The ribonuclease VapC posed a mixed chemical problem: a binder had to cover a largely hydrophobic surface, built from helices and loops, while accommodating the arginines and acidic side chains beside it.

Target sequence: MRGGSAETSTRQSTRTCPTVSGDSPADRGLIDTNIVIHLAALDPQELPEEMVISAVTLAELSAGPHHTDDPAERARRTSVLQHTEATFDPLPFDAEAARAFGLITGAVLVAGRTTRRRIADLMIASVAHANRLPLYTTNPGDFTGLVDLVSIRPVRRP

Starting minibinder, 66 residues: QSEQKEEFEEYAEEFLDALEALLGGDDEEDAELIKELKELMEEYADNYPGFPEFFEKVMKKILAKQ

Here is the predicted structure of the unmutated complex.
Amino acid sequence: MRGGSAETSTRQSTRTCPTVSGDSPADRGLIDTNIVIHLAALDPQELPEEMVISAVTLAELSAGPHHTDDPAERARRTSVLQHTEATFDPLPFDAEAARAFGLITGAVLVAGRTTRRRIADLMIASVAHANRLPLYTTNPGDFTGLVDLVSIRPVRRP
Amino acid sequence: QSEQKEEFEEYAEEFLDALEALLGGDDEEDAELIKELKELMEEYADNYPGFPEFFEKVMKKILAKQ
């Protein structure tokens, strides 16, 4: 009962395609923020059976409406935020994620400093590491240096 | 309670030190961000570790200048 009920209601716009109930923890995956934003346009067969988000993704979505002056775009971003809050119970950025962030920092610094814009991606990868989840992303190049720490699952953009 | 405060401070300091290393010190806006986050950490240490509330404020500050 527990496994079946947790996965059943998450895909309002695409009812579909993993129809096999999550009978294995390996079918869970952390999806990045871009996947959430474009979810309706993505191929469900490329997504994990149980989609999980981090609290970092929720923070990014919460900031989004404040970063546009276009009323139509603000409404779109607000709608994505509201749907996400109704659909997902996000994984926290907790002490284990903070420790994972330290490990990830070491890997990134081999290639030099990074920019502020990449920090949210690195924090999402930290949550994935702390929870031993694969990270699904439409931008796998953003995570190239981290493949020894996080299992990266590319998803094609529409 | 004293153990919880020390545990929070350890994790928050490790996170902020890593963040500072990633951004470097050359950009004045990034240096100011790091200073603000360290002050925020000290404020939250006295309130028994509210890691979710601290994290929410950290993310708001990181994202505010994008």

Initially, binder helix 1 lay across target F101, T105 and I119, helix 3 covered target V56, F93 and M123, and helix 2 supplied a salt bridge to target R116. All structures and binding outcomes here were computed rather than measured. Each candidate was built on the best design so far, called the template, and compared with it.

## Candidate 1: A18R and L19Y

The takeaway for A18R with L19Y: predicted binding deteriorated sharply. In helix 1, binder A18 had rested against target F101 and T105, and binder L19 against target F101 and I119. No reliable pose emerged for the candidate. Added bulk or buried charge may have disrupted the fit, but neither replacement was tested alone.

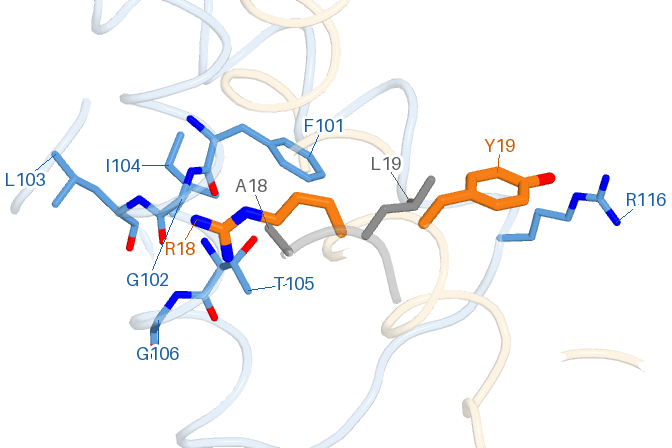
A18R and L19Y laid onto the template's pose near target F101, T105 and R116, with old side chains gray, new ones orange and target residues blue. In every panel, a dashed line is a polar contact in that particular model; the discussion ignores those that don't recur across predictions.

## Candidate 2: L19Q and F55Q

Upon replacements L19Q and F55Q, the complex was predicted to form far less readily. Binder F55, in helix 3, had nestled against target V56, F93 and M123. The candidate could not be placed with confidence, plausibly because two polar amides now faced hydrophobic surfaces offering few hydrogen-bond partners.

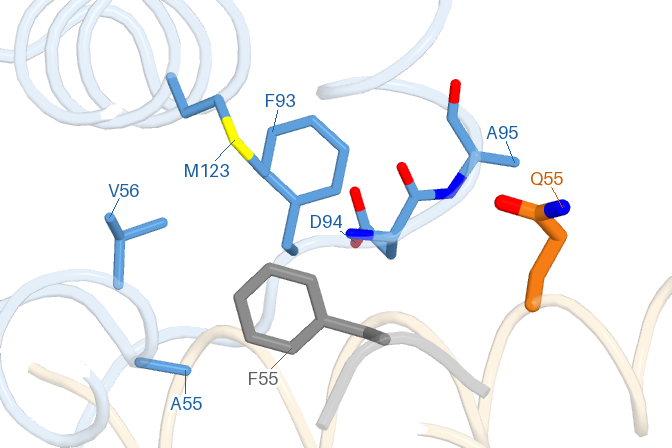
F55Q laid onto the template's pose beside target V56, F93 and M123.

## Candidate 3: L19M and E29D

In summary, L19M with E29D was a predicted setback. Methionine kept leucine's contacts with target F101 and I119, while binder position 29, in helix 2, had no lasting contact either way. Nearby, binder L22 lost target I119, so the flexible methionine may have supported neighboring packing less well.

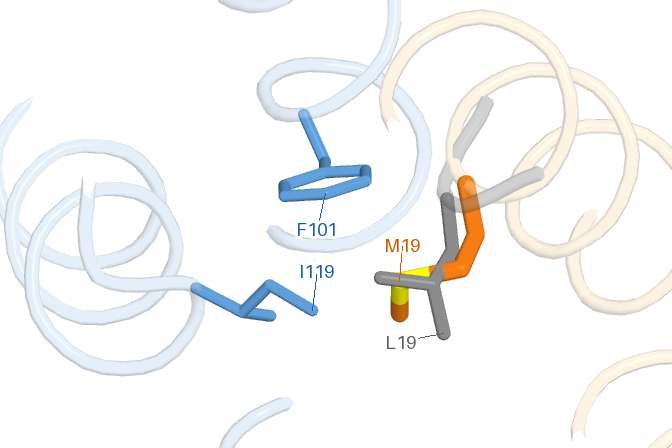
L19M beside target F101 and I119.

## Candidate 4: L22F and F55L

With L22F and F55L installed, the binder was predicted to be inferior. The new ring in helix 1 reached target V108, L109 and T114 but left I119. Leucine at binder position 55 gave up target F93 and M123. New salt bridges from binder E10 and E14 to target R99 apparently could not compensate.

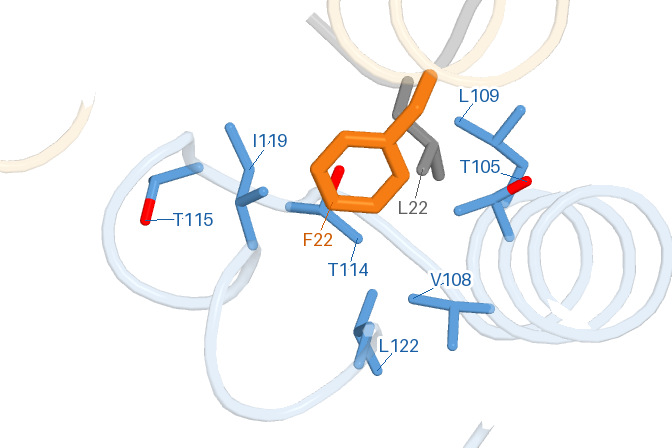
L22F among target T105, V108, L109, T114, I119 and L122.

## Candidate 5: F15M and P49N

When F15M and P49N were modeled, the complex was stabilized, and both entered the template. Binder F15, in helix 1, had touched target F93, F101 and M123; methionine kept only F93. Binder Y11 meanwhile left target R99 for F93 and D94, hydrogen-bonding to the F93 backbone. A slimmer side chain may have allowed this adjustment, although the loop replacement at binder position 49 could have contributed without any steady contact.

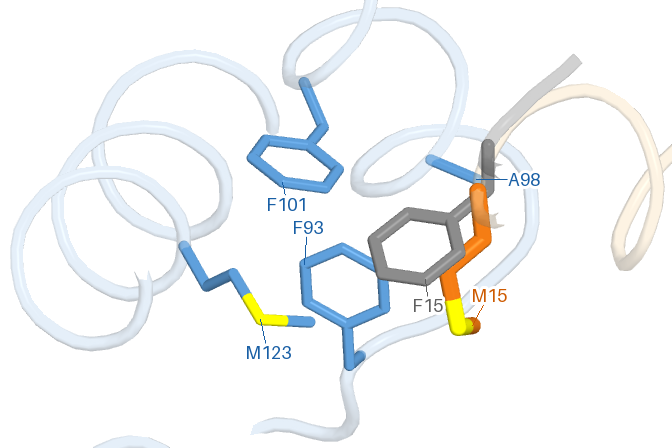
F15M beside target F93, A98, F101 and M123.

## Candidate 6: E14W and F55M

Carrying E14W and F55M, the binder was expected to be much weaker than the template. In helix 1, tryptophan kept glutamate's contact with target R99 but lost A98. Binder M55 held only target F93, abandoning A55, V56 and M123. Poorer filling of that hydrophobic patch was one plausible cause.

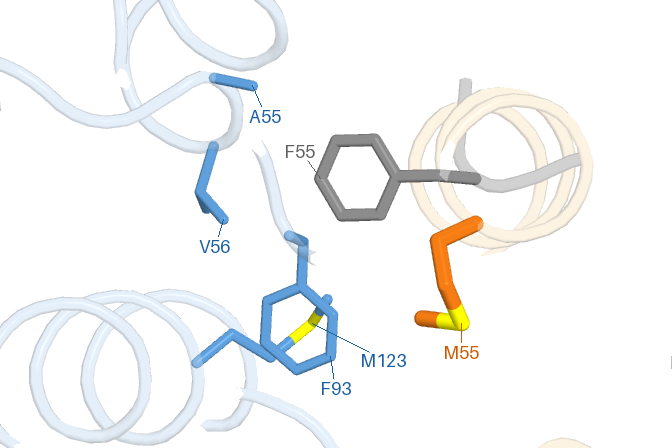
F55M beside target A55, V56, F93 and M123.

## Candidate 7: E14I

The takeaway for E14I: predicted binding improved, and the replacement was kept. Glutamate had leaned on target A98 and R99, whereas isoleucine only grazed them and G102. The benefit may therefore have been indirect: binder M15 gained target F101, binder F51 gained target F93, and binder Y11 returned to target R99 at the cost of its backbone hydrogen bond.

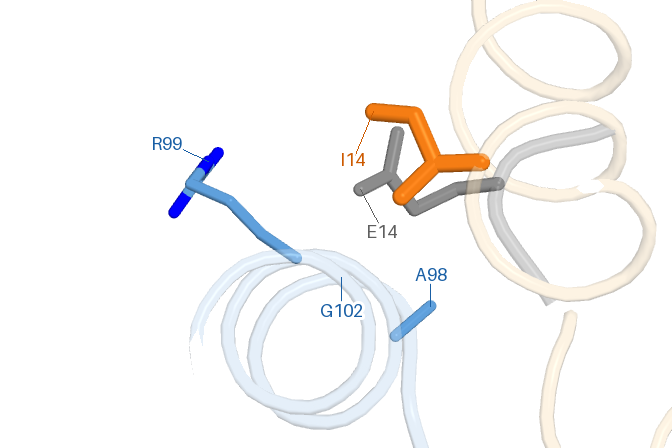
E14I near target A98, R99 and G102.

## Candidate 8: L23F and F51Y

Upon replacements L23F and F51Y, the complex was predicted to form less readily. Binder position 23, in helix 1, still met target R116 and I119 but lost a backbone hydrogen bond with R116. In helix 3, binder F51 had covered target F93, D94, A95 and A98; tyrosine held none steadily, perhaps because its hydroxyl was hard to accommodate.

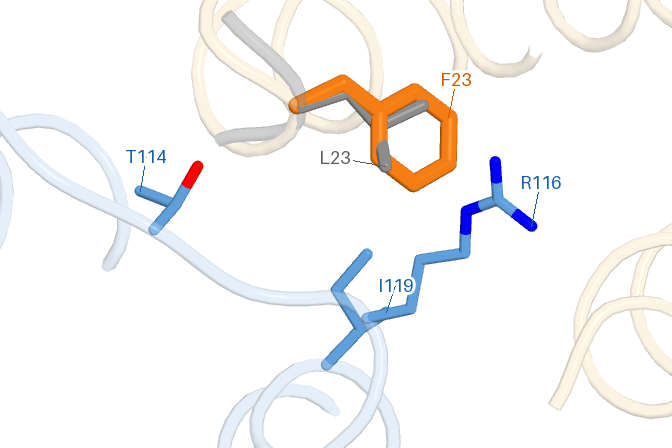
L23F beside target T114, R116 and I119.

## Candidate 9: D30N

D30N amounted to a predicted setback. Binder D30, in helix 2, had formed the salt bridge with target R116, and asparagine made no persistent contact. Because this lone replacement removed the charge while roughly preserving size, it suggested that the charge pairing itself mattered.

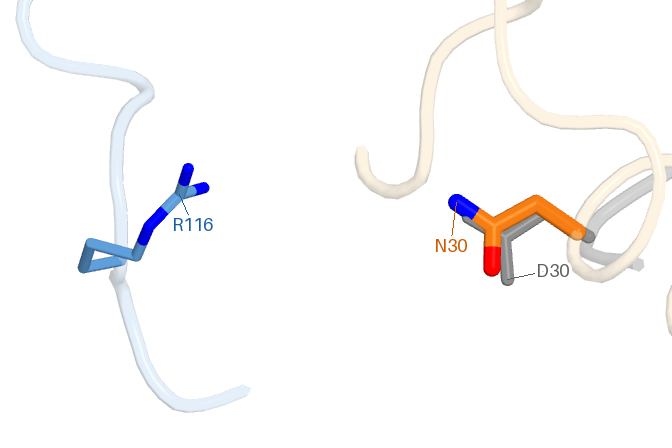
D30N near target R116.

## Candidate 10: G25D and I62Y

With G25D and I62Y installed, the binder was predicted to be superior and became the template. Binder I62, in helix 3, had lacked a stable contact in the preceding template, whereas the longer tyrosine reached target I119. Binder loop position 25 stayed out of steady contact. Extra hydrophobic coverage offered a reasonable explanation, though the credit belonged to the pair.

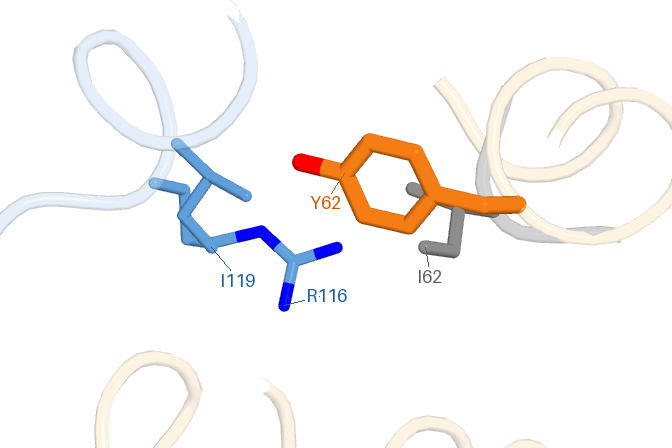
I62Y beside target R116 and I119.

## Candidate 11: F55H

When F55H was modeled, the complex was severely destabilized. Phenylalanine had sat against target V56, F93 and M123; with histidine, no trustworthy pose was found. Histidine is aromatic but smaller and more polar, so a ring alone seemed insufficient for this patch.

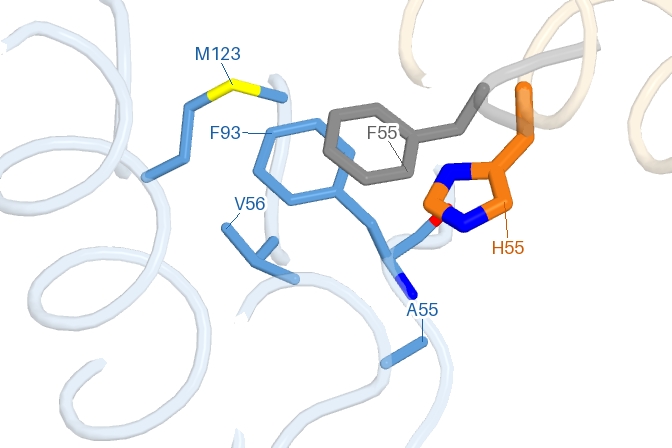
F55H laid onto the template's pose beside target V56, F93 and M123.

## Candidate 12: I14E and F51D

Carrying I14E and F51D, the binder was expected to be weaker than the template. The pose shifted, and aspartate at binder position 51 retained none of the ring's contacts with target F93, D94, A95 and A98. Repulsion from target D94 was plausible, but restoring binder E14, which only brushed the target, also undid an earlier gain.

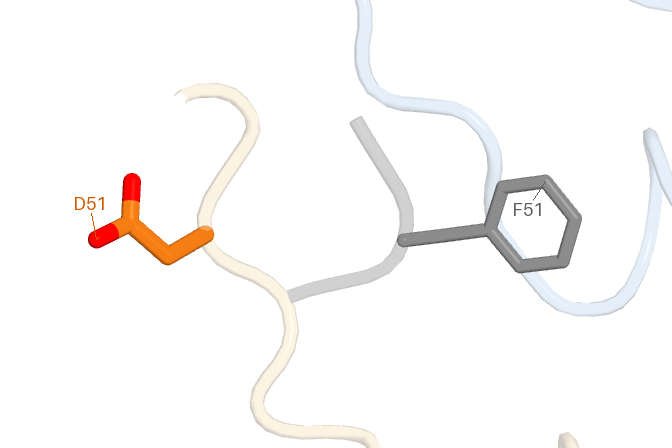
F51D with the old binder laid onto the new pose and no target residue close enough to draw.

## Candidate 13: D30E and Y62I

The takeaway for D30E with Y62I: predicted binding deteriorated greatly. Binder E30 preserved the salt bridge to target R116, while binder I62 merely skimmed target R116 and I119. Losing tyrosine's packing and lengthening the acidic side chain may both have cost something, but the contacts did not fully explain so large a decline.

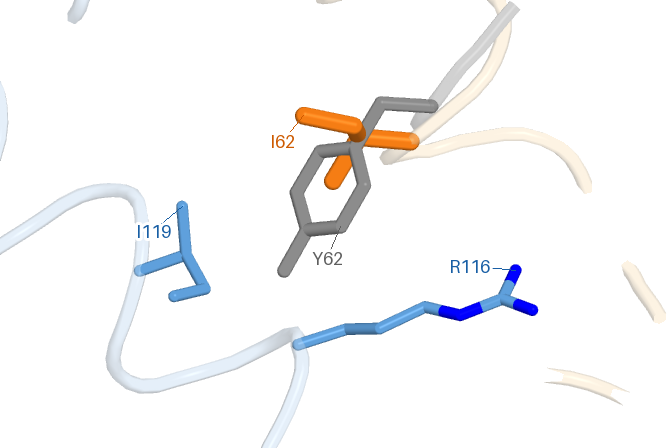
Y62I beside target R116 and I119.

## Candidate 14: F55L

Upon replacement F55L alone, the complex was predicted to form much less readily. Leucine touched target A55 and V56 but no longer F93 or M123. The pose moved, and binder F51 lost target D94 and A95. Hydrophobicity without phenylalanine's reach and flat face apparently could not hold helix 3 in place.

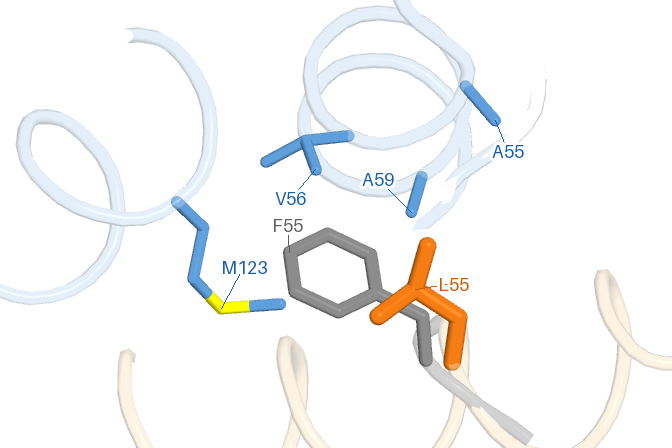
F55L near target A55, V56, A59 and M123, with the old binder laid onto the new pose.

## Candidate 15: L22F

In summary, L22F alone was a major predicted setback. The ring kept leucine's partners, target F101, T105, I119 and L122, and added V108, L109 and T114. Elsewhere, binder F51 lost target F93 and binder P52 lost target P92. Extra bulk on helix 1 may have unseated helix 3, outweighing the broader local contact.

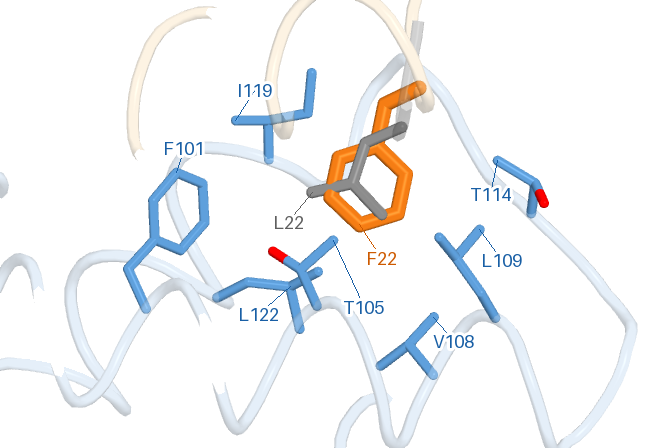
L22F among target F101, T105, V108, L109, T114, I119 and L122.

## Candidate 16: A21M and L23Q

With A21M and L23Q installed in helix 1, the binder was predicted to be far inferior. Methionine settled against target T105 and L109, which alanine had scarcely reached. Glutamine, however, lost leucine's packing against target R116 and only grazed I119. That loss of nonpolar contact may have dominated.

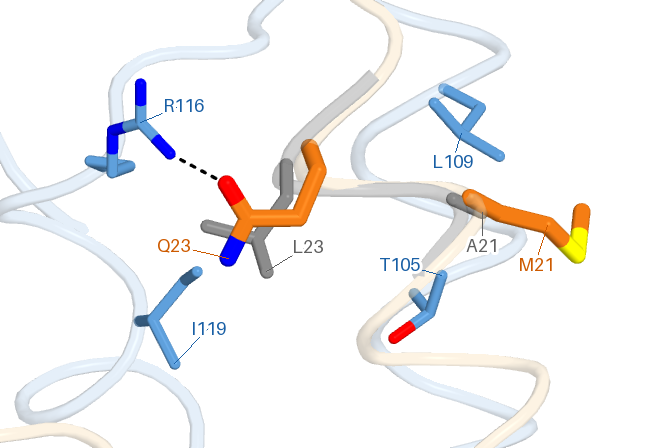
A21M and L23Q beside target T105, L109, R116 and I119.

## Candidate 17: A18N and F51K

When A18N and F51K were modeled, the complex was destabilized. Binder N18 still met target F101 and T105, now with a polar side chain, while binder K51 made no lasting contact. Although opposite in charge to target D94, lysine appeared no more able than aspartate to stand in for the ring.

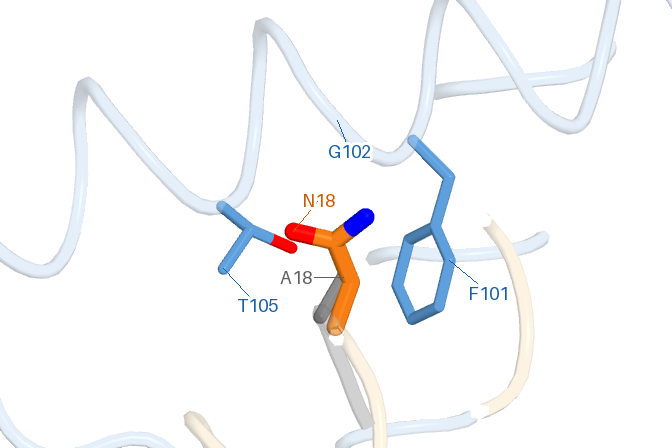
A18N beside target F101, G102 and T105.

## Candidate 18: E3D and Q4F

Carrying E3D and Q4F, the binder was expected to be weaker than the template. Neither position, early in helix 1, engaged the target consistently before or after. Binder K65 came near the likewise positive target R116, but the contacts gave no direct explanation.

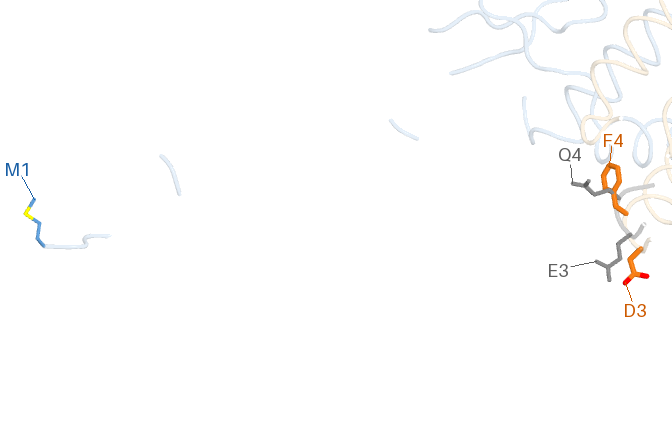
E3D and Q4F with target M1.

## Candidate 19: A21R and Q66Y

The takeaway for A21R with Q66Y: predicted binding held about steady, and the template stayed unchanged. Binder R21 rested on target L109, and the binder's terminal Y66 on target R116, where both predecessors had made only glancing contact. These apparently peripheral additions brought no clear net benefit.

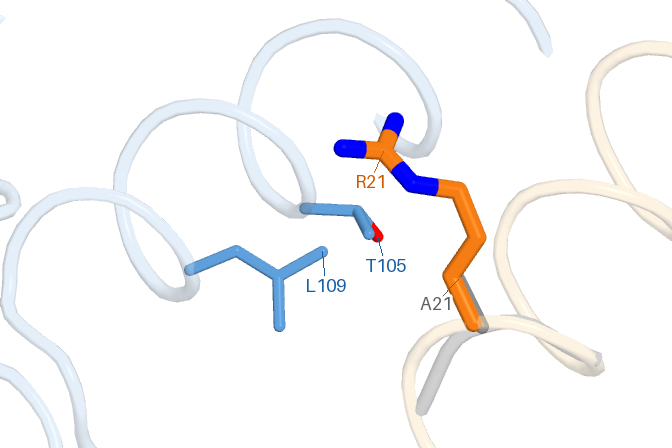
A21R beside target T105 and L109.

## What the predictions favored

The best design was candidate 10, which carried E14I, F15M, G25D, P49N and I62Y. It was predicted to bind far better than the start, with a confidently modeled interface.

Final sequence: QSEQKEEFEEYAEIMLDALEALLGDDDEEDAELIKELKELMEEYADNYNGFPEFFEKVMKKYLAKQ

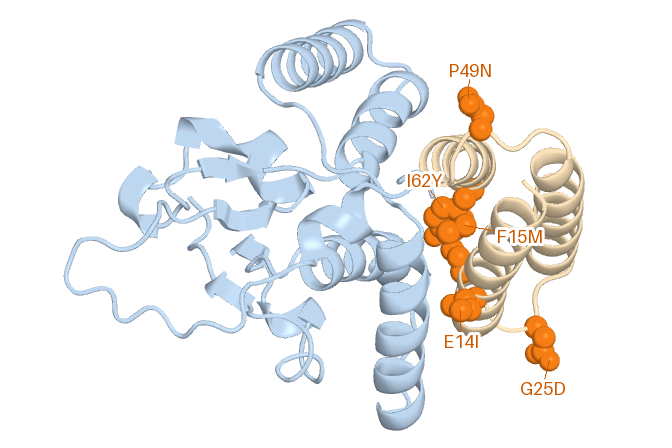
The final complex, with the target pale blue, the binder pale orange and side chains that differ from the start as orange spheres.

The predictions favored a closely fitted hydrophobic face. On binder helix 3, that meant F55 against target V56, F93 and M123, and F51 against target F93, D94, A95 and A98. Every candidate that replaced either ring fared worse, though only position 55 was tested alone. On binder helix 1, they favored a small A18 and leucines at 19, 22 and 23, together covering target F101, T105, I119 and L122; among these, only position 22 was isolated.

Around that core, the predictions favored a negative charge at binder position 30 for target R116, and isoleucine over glutamate at binder position 14. The binder's flexible M15 and aromatic Y62 also belonged to improved designs, each arriving with a loop replacement. The changes to avoid were polar or charged groups on the hydrophobic face, smaller substitutes for binder F55, and aromatic bulk at binder position 22, even when it touched more of the target.